Q: What are the target and the starting binder?

A: The target is glutaredoxin 3 from Archaea: MEIEMYYKPGCPFCMAAEKLFLSKKRNPKKINLLELGKDKLEELSEKSGGWKTAPMIFIDGKFYGGYSDVKKLDDEGKLDNILTTQQ

The starting binder is a nanobody: EVQLQESGGGLVQAGGSLRLSCAASGSIDGDYLMGWYRQAPGKQREVVAVIFSDGLIVYVDSVKGRFTISRDNAKNTVYLQMNSLKPEDTAVYYCNVSLERDPDYQEWGKGTLVTVSS

A model of the two together, with the target as the first chain:
Amino acid sequence: MEIEMYYKPGCPFCMAAEKLFLSKKRNPKKINLLELGKDKLEELSEKSGGWKTAPMIFIDGKFYGGYSDVKKLDDEGKLDNILTTQQ
Amino acid sequence: EVQLQESGGGLVQAGGSLRLSCAASGSIDGDYLMGWYRQAPGKQREVVAVIFSDGLIVYVDSVKGRFTISRDNAKNTVYLQMNSLKPEDTAVYYCNVSLERDPDYQEWGKGTLVTVSS
Repeated sequence: MEIEMYYKPGCPFCMAAEKLFLSKKRNPKKINLLELGKDKLEELSEKSGGWKTAPMIFIDGKFYGGYSDVKKLDDEGKLDNILTTQQ
Repeated sequence: EVQLQESGGGLVQAGGSLRLSCAASGSIDGDYLMGWYRQAPGKQREVVAVIFSDGLIVYVDSVKGRFTISRDNAKNTVYLQMNSLKPEDTAVYYCNVSLERDPDYQEWGKGTLVTVSS
């Protein structure tokens, strides 16, 4: 079970997303968008359907959007199940 | 559509305290976060503290334990209580509003200068 969070330094939404995952005792793998090459950025755009903002959150390779999207899943009680690798 | 007015900056000795205020006027469609950024001479603007509409707070590490952000939703006002100030806190402090569902939307105040003397 792997959480990948593509972030920008100093982004409050990225900091909020990290706090959310840490509150669930998960450490996201943080990848700095500003350090990525053009090919990787095109790949992320394709995998995300053209997502334009930070963070970009992938869980086991599936794109879940940004902070507000993951927060909504958590408010609906769905995030814990997504983060569970077994059962 | 949204205007931000900061107040409370000034000159203070190291170890002292200041309280910044920022009032938002106008209208924003949707939930929004409010907060503070700062820019020291010759440096890039950096986040200091933000508070989301649901009360979630994030701080940059260098101010944790010294600064406290709070928000009065009825007055559309955010406050930054700055304690144990250090010369490295010297900067222009900017109030900021961003839509929680559209982070590209941002509004900025004109800034208020905080000078911390040693």

Each chain is numbered sequentially, not by an antibody scheme. All structures and binding effects here are computed rather than measured.

Q: What does the site look like?

A: One helical stretch of the target presents Pro12, Phe13, Met15, Ala16, Lys19 and Leu20, and another presents Tyr67, Ser68, Asp69 and Lys71. Loops add Gly10, Trp51, Lys52, Thr53 and Gly66. Each variant is compared with the template, the best design so far.

Q: Is predicted binding preserved, improved or reduced by Leu56Met?

A: Improved, and this becomes the template. In CDR2, leucine touches only the target's Ala16, while the flexible methionine also reaches Lys19, Leu20 and Tyr67. It may fit this surface more comfortably, though the extra contacts need not be the cause.

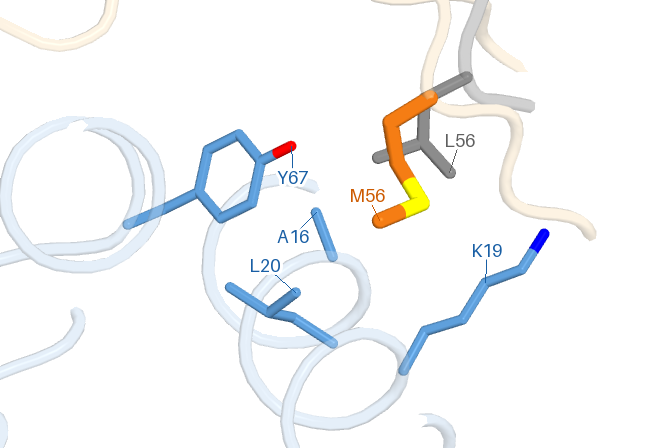
Leu56Met beside target Ala16, Lys19, Leu20 and Tyr67, with the old side chain gray, the new one orange and target residues blue. Dashes in these pictures mark polar contacts in a single prediction; some don't hold up in repeat predictions, and the text doesn't count them.

Q: How would you rate Pro103Ala?

A: Most likely neutral for predicted binding, so proline stays. This CDR3 residue rests against the target's Thr53, which alanine only grazes. That contact seems to contribute little.

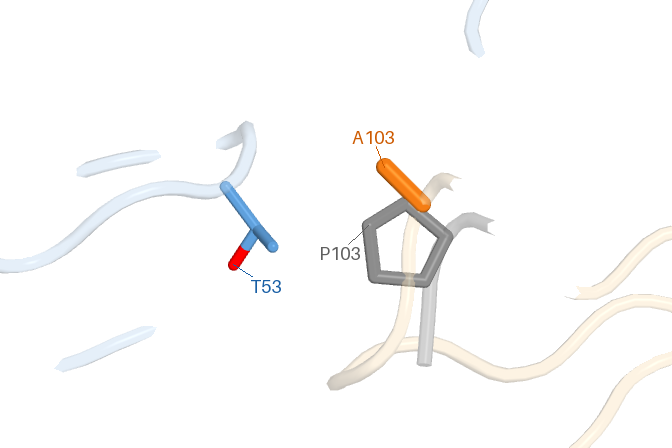
Pro103Ala with target Thr53.

Q: Does Phe52Ile enhance affinity, reduce it or leave it alone?

A: It enhances predicted affinity and is carried forward. The CDR2 phenylalanine lies against target Pro12, Phe13, Ala16 and Tyr67, whereas isoleucine keeps only Phe13 and Tyr67. The contacts don't explain the gain, but a compact hydrophobic group may settle here more easily than a ring.

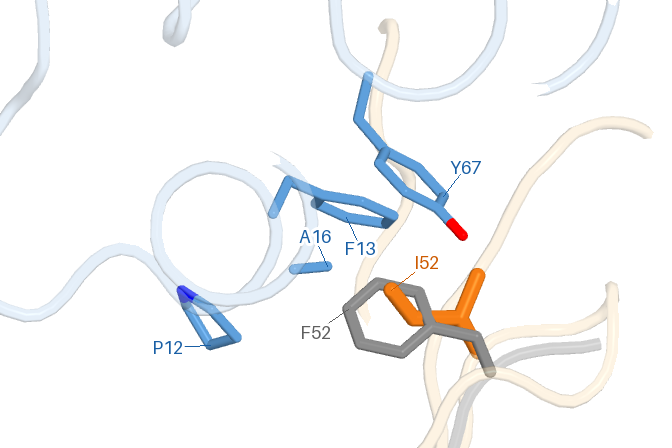
Phe52Ile among target Pro12, Phe13, Ala16 and Tyr67.

Q: Would Leu33Ala + Ser98Lys + Leu99Ile give me a better binder?

A: Yes, by prediction, and all three join the template. In CDR1, Ala33 keeps leucine's contacts with target Pro12 and Phe13. In CDR3, position 98 goes from brushing Phe13 to lying against Pro12, while 99 still only skims Phe13.

Elsewhere, the binder's Val50 and Ile52 gain contact with Pro12, and its Tyr37 hydrogen-bonds to the target's Gly10 backbone. Binder Asp31 lets go of Ser68, and Ile52 of Tyr67. The interface appears to resettle around Pro12, but no single mutation can be credited.

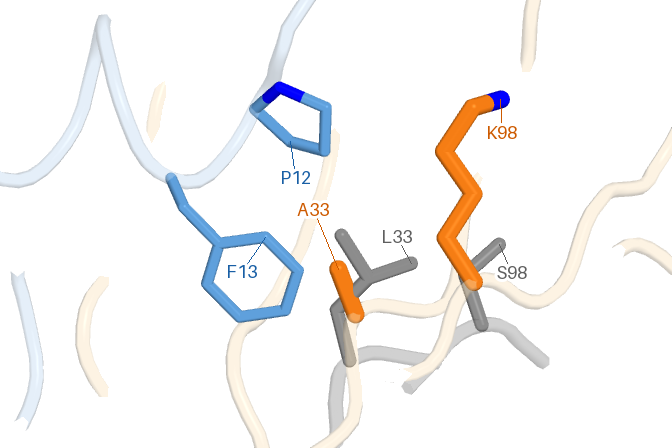
Leu33Ala and Ser98Lys with target Pro12 and Phe13.

Q: Does Ile52Ser outperform the template?

A: No, it is predicted to underperform. Isoleucine now nestles against target Pro12, Phe13 and Ala16, while serine merely grazes Tyr67. The binder's Val58 also loses Ala16. A small polar group probably leaves this hydrophobic patch poorly covered.

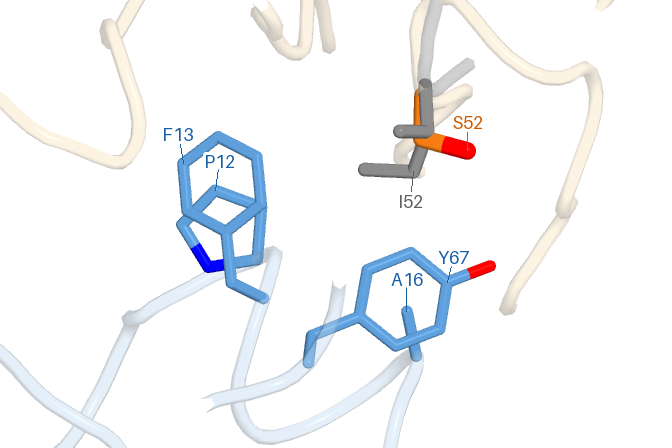
Ile52Ser among target Pro12, Phe13, Ala16 and Tyr67.

Q: What happens to binding with Asp54Phe + Val58Phe + Glu100Gln?

A: It is predicted to fall sharply. In the template's CDR2, Asp54 hydrogen-bonds to target Tyr67, and Val58 covers Met15 and Ala16. In CDR3, Glu100 lies against Phe13 and Ser68, with hydrogen bonds to the Tyr67 and Ser68 backbone and the Ser68 side chain. The variant cannot be placed reliably on the target, so its contacts are unknown. Added bulk, lost charge or both could be responsible.

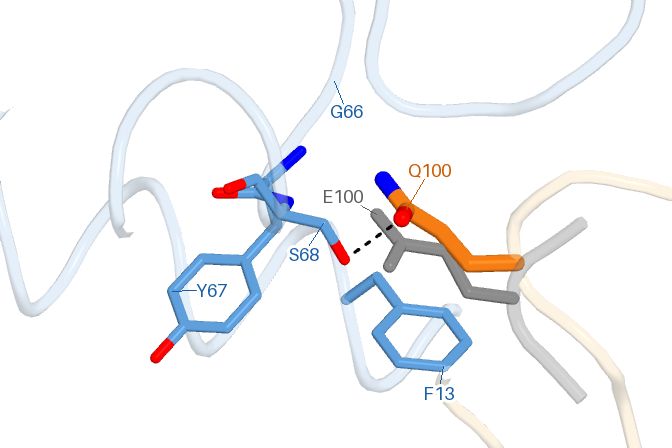
Glu100Gln with target Phe13, Gly66, Tyr67 and Ser68.

Q: How does Asp29Ser rate?

A: Neutral in the predictions, so the template stands. Neither side chain at this CDR1 position makes lasting contact with the target, which may be why the charge is dispensable.

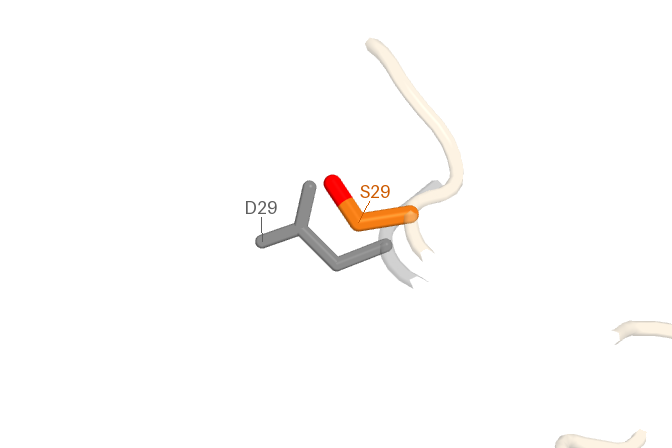
Asp29Ser, with no target residue close enough to draw.

Q: How would you categorise Glu100Ser?

A: As reducing predicted affinity. Serine still touches target Phe13 and hydrogen-bonds to Ser68, but glutamate's bonds to the Tyr67 and Ser68 backbone disappear. Ser68 also trades a bond with binder Arg101 for one with Asp31. Backbone NH groups at the start of a helix suit a carboxylate, and serine probably lacks the reach and charge to substitute.

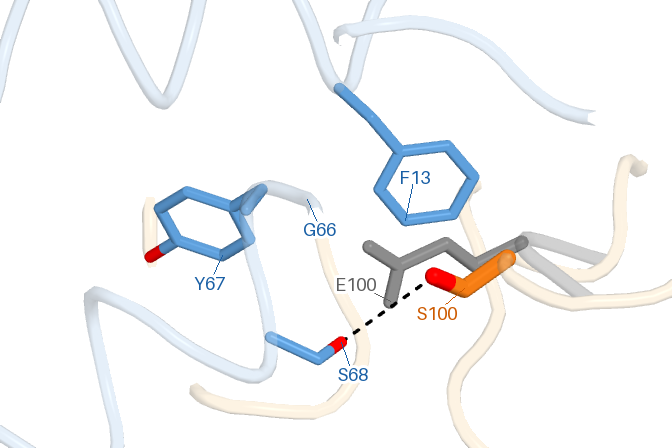
Glu100Ser with target Phe13, Gly66, Tyr67 and Ser68.

Q: Would ordering Val58Leu + Arg101Lys + Asp104Ser get me a better binder?

A: No, an equivalent one is expected, and the template is unchanged. Leu58 adds target Pro12 and Lys19 to valine's contacts. In CDR3, Lys101 preserves arginine's contact with Trp51, hydrogen bond to Ser68 and salt bridge to Asp69. Position 104 has no stable contact either way. Touching more of the target brings no evident net gain.

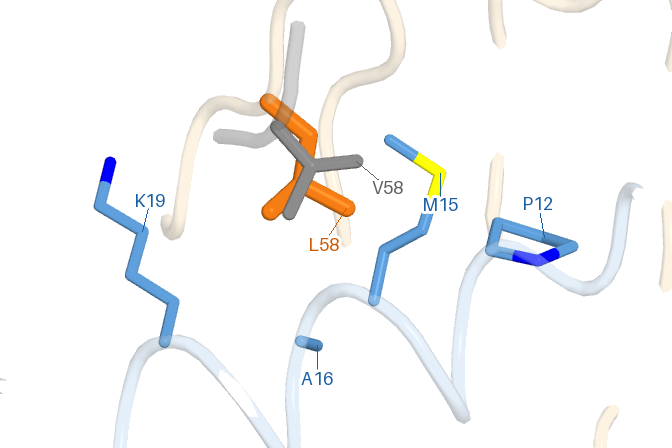
Val58Leu with target Pro12, Met15, Ala16 and Lys19.

Q: Does Arg101Lys alone beat the template?

A: No, its predicted binding is on par, and arginine stays. Lysine is also long and positively charged, and again engages target Trp51, Ser68 and Asp69. Arginine's guanidinium group appears not to be essential.

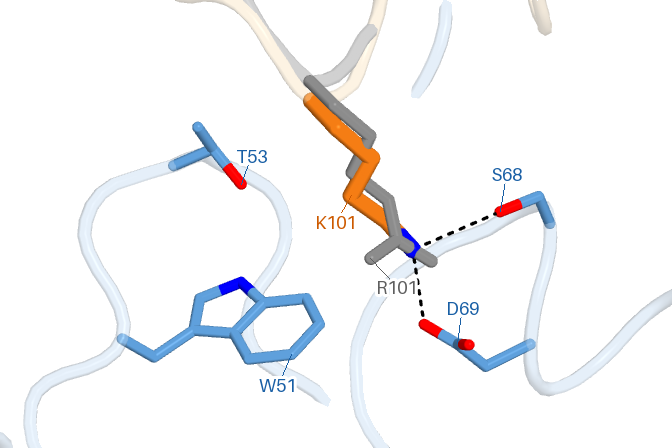
Arg101Lys with target Trp51, Thr53, Ser68 and Asp69.

Q: Does Gln106Glu preserve, improve or reduce binding?

A: Predicted binding is preserved, so glutamine remains. Neither residue at this CDR3 position holds on to the target. The binder's Met56 loses contact with Tyr67, apparently at little cost.

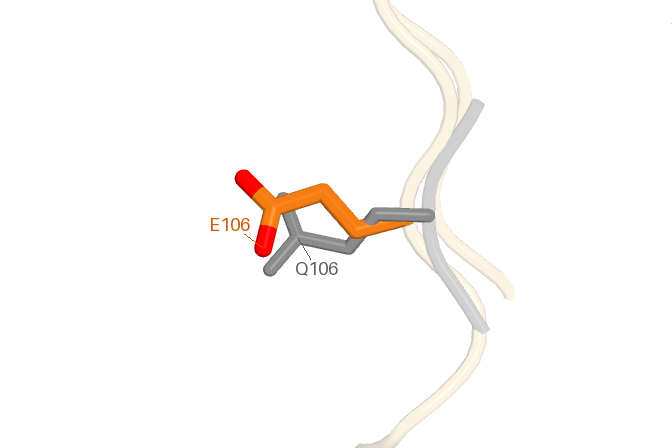
Gln106Glu, with no target residue near enough to draw.

Q: What is your rating of Ile57Leu + Glu100Asp + Arg101Phe?

A: Very harmful to predicted binding. In CDR2, position 57 keeps its hydrogen bond to target Lys19, which uses the binder's backbone. The shorter Asp100 holds Ser68 but misses the Tyr67 backbone. Phe101 gives up Trp51, Ser68 and Asp69, and only brushes Thr53. These CDR3 losses are the likely cause, though their shares can't be separated.

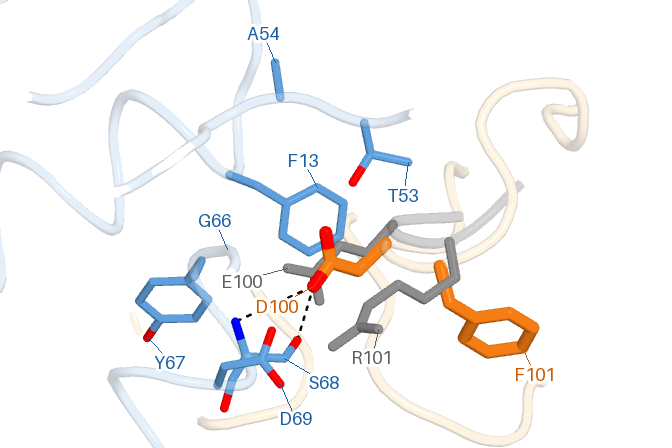
Glu100Asp and Arg101Phe with target Phe13, Thr53, Tyr67, Ser68 and Asp69.

Q: Which category fits Met56His + Ile99Val + Arg101His?

A: Strongly affinity-reducing, as modelled. His56 retains target Ala16 but loses Lys19 and Tyr67, and Val99 skims Phe13 as isoleucine does. His101 keeps Trp51 and Ser68 but forms no salt bridge with Asp69. The binder's Ile52 also shifts from Pro12 and Ala16 to Tyr67. Disturbing both the hydrophobic and polar sides may add up, but no one mutation is isolated.

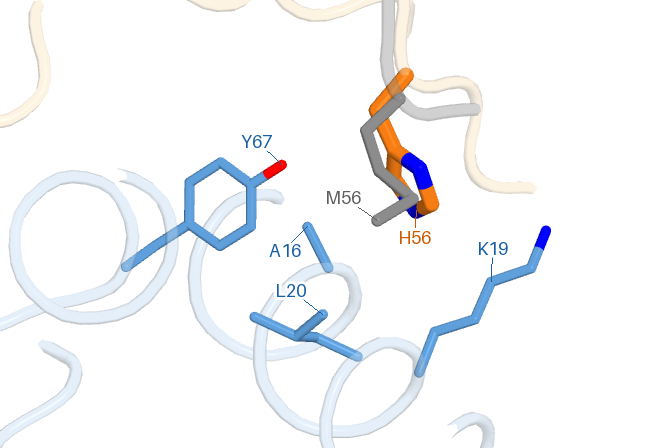
Met56His with target Ala16, Lys19, Leu20 and Tyr67.

Q: Would I get a better binder from Ile57Ala + Val58Leu + Glu100Asp?

A: No, a worse one is predicted. Ala57 keeps the backbone bond to target Lys19, and Leu58 adds contact with that residue. Asp100 again misses the Tyr67 backbone, and binder Arg101 loses its bond to Ser68. Since Leu58 is tolerated in another combination, the shortened acid is a plausible culprit, although Ala57 may contribute.

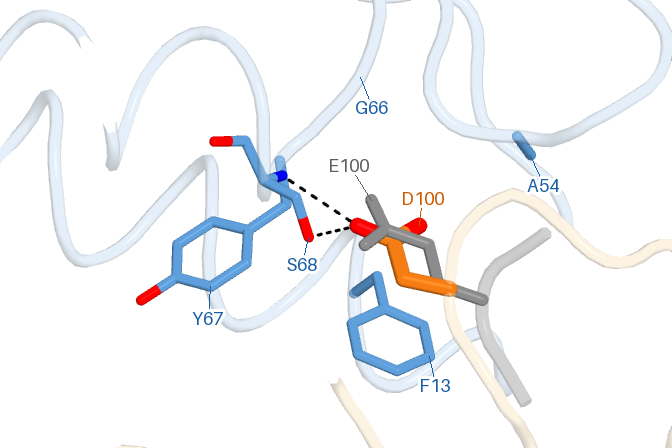
Glu100Asp with target Phe13, Ala54, Gly66, Tyr67 and Ser68.

Q: Is it fair to say Glu100Leu outperforms the template?

A: No, its predicted binding is far weaker. Leucine still lies against target Phe13 and Ser68, but its side chain cannot hydrogen-bond. The binder's Arg101 also loses Trp51 and Ser68, and Met56 loses Tyr67. This suggests that glutamate's polar bonds matter more than its bulk and help position its neighbour.

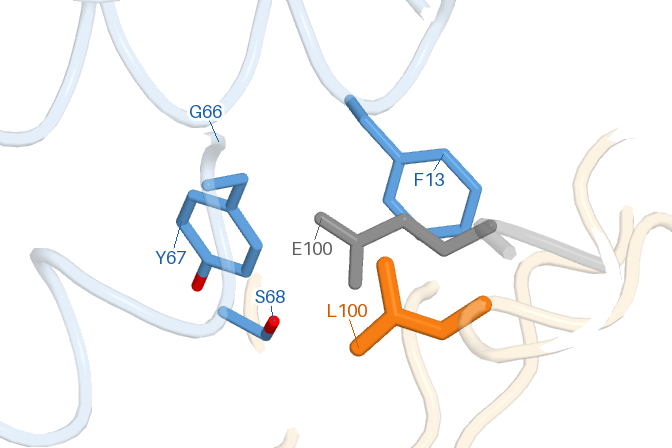
Glu100Leu with target Phe13, Gly66, Tyr67 and Ser68.

Q: How does binding respond to Arg101Tyr?

A: It is predicted to hold steady, so the template keeps arginine. The salt bridge goes, but tyrosine rests against target Trp51 and Ser68 and hydrogen-bonds to both the side chain and backbone of Asp69. Positive charge therefore seems optional if Asp69 is still engaged, which neither phenylalanine nor histidine manages in its variant.

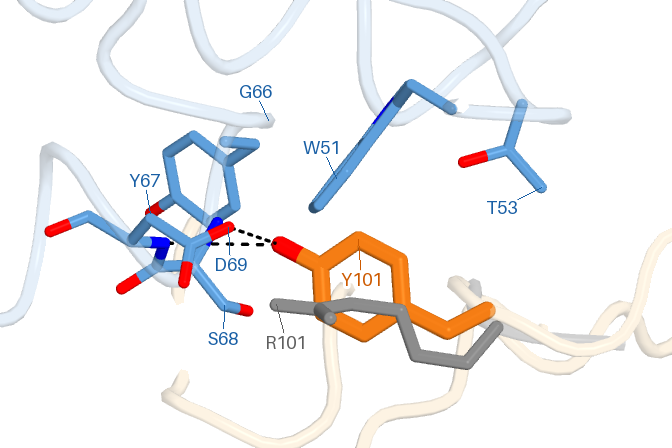
Arg101Tyr with target Trp51, Thr53, Tyr67, Ser68 and Asp69.

Q: How should I rate Val58Tyr?

A: Most likely harmful, going by the predictions. Valine covers target Met15 and Ala16, while tyrosine keeps only Met15. A ring may be too large to sit close to this helix, which would also fit the result for the variant containing Phe58.

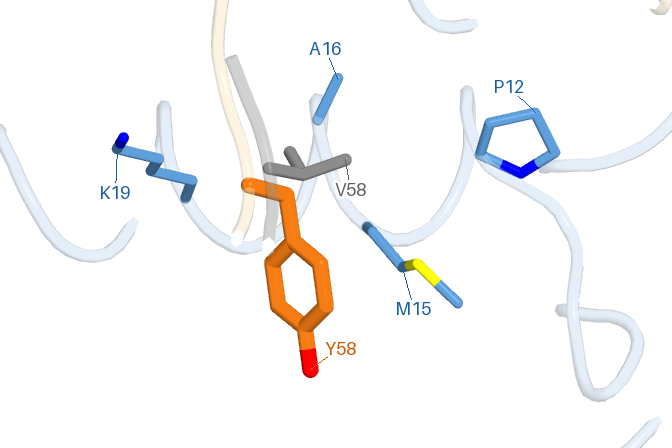
Val58Tyr with target Pro12, Met15, Ala16 and Lys19.

Q: Is Met56Val affinity-enhancing, reducing or neutral?

A: Neutral, as computed, and methionine stays. Valine only grazes target Ala16, Lys19 and Tyr67, where methionine makes firm contact. Reach alone therefore cannot account for methionine's advantage over leucine, and the contacts leave that unexplained.

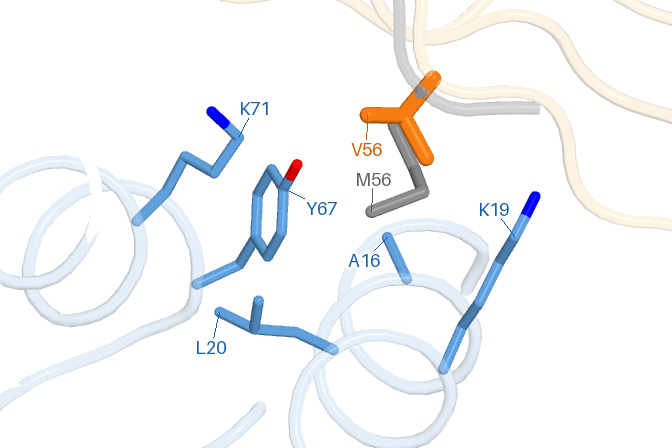
Met56Val with target Ala16, Lys19, Leu20, Tyr67 and Lys71.

Q: Which design comes out best overall?

A: The one carrying Leu33Ala + Phe52Ile + Leu56Met + Ser98Lys + Leu99Ile: EVQLQESGGGLVQAGGSLRLSCAASGSIDGDYAMGWYRQAPGKQREVVAVIISDGMIVYVDSVKGRFTISRDNAKNTVYLQMNSLKPEDTAVYYCNVKIERDPDYQEWGKGTLVTVSS

It is predicted to bind far better than the starting nanobody, with a confidently modelled interface.

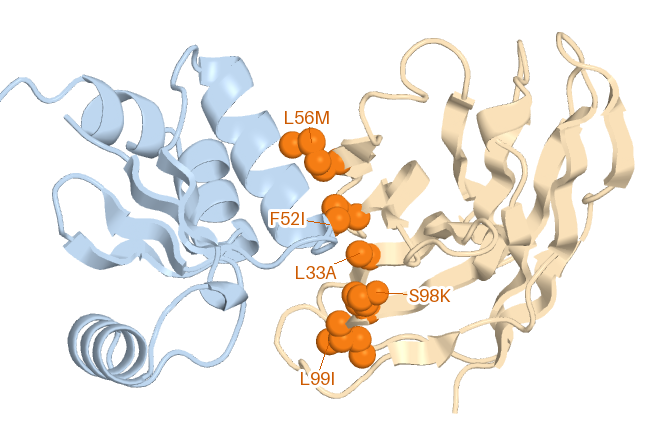
The whole final complex, with the target pale blue, the binder pale orange and side chains that differ from the start as orange spheres.

Q: What does this target want from a binder?

A: The predictions favor compact hydrophobic side chains over the target's Pro12, Phe13, Met15 and Ala16. Binder position 52 does best with isoleucine, 58 suits valine or probably leucine, and 56 accepts methionine or valine. Ala33, Lys98 and Ile99 are supported as a set. Around these, binder Tyr37 bonds to the Gly10 backbone, Asp54 to Tyr67, and the backbone of 57 to Lys19.

On the polar side, they favor glutamate at binder position 100, long enough to bond to the backbone of both Tyr67 and Ser68. Position 101 seems to need a side chain that reaches Trp51 and engages Asp69, whether arginine, lysine or tyrosine.

The mutations tried at 29, 103, 104 and 106 appear to make little difference. The predictions argue against serine or a return to phenylalanine at 52, aromatic rings at 58, and shortening Glu100 or removing its carboxylate.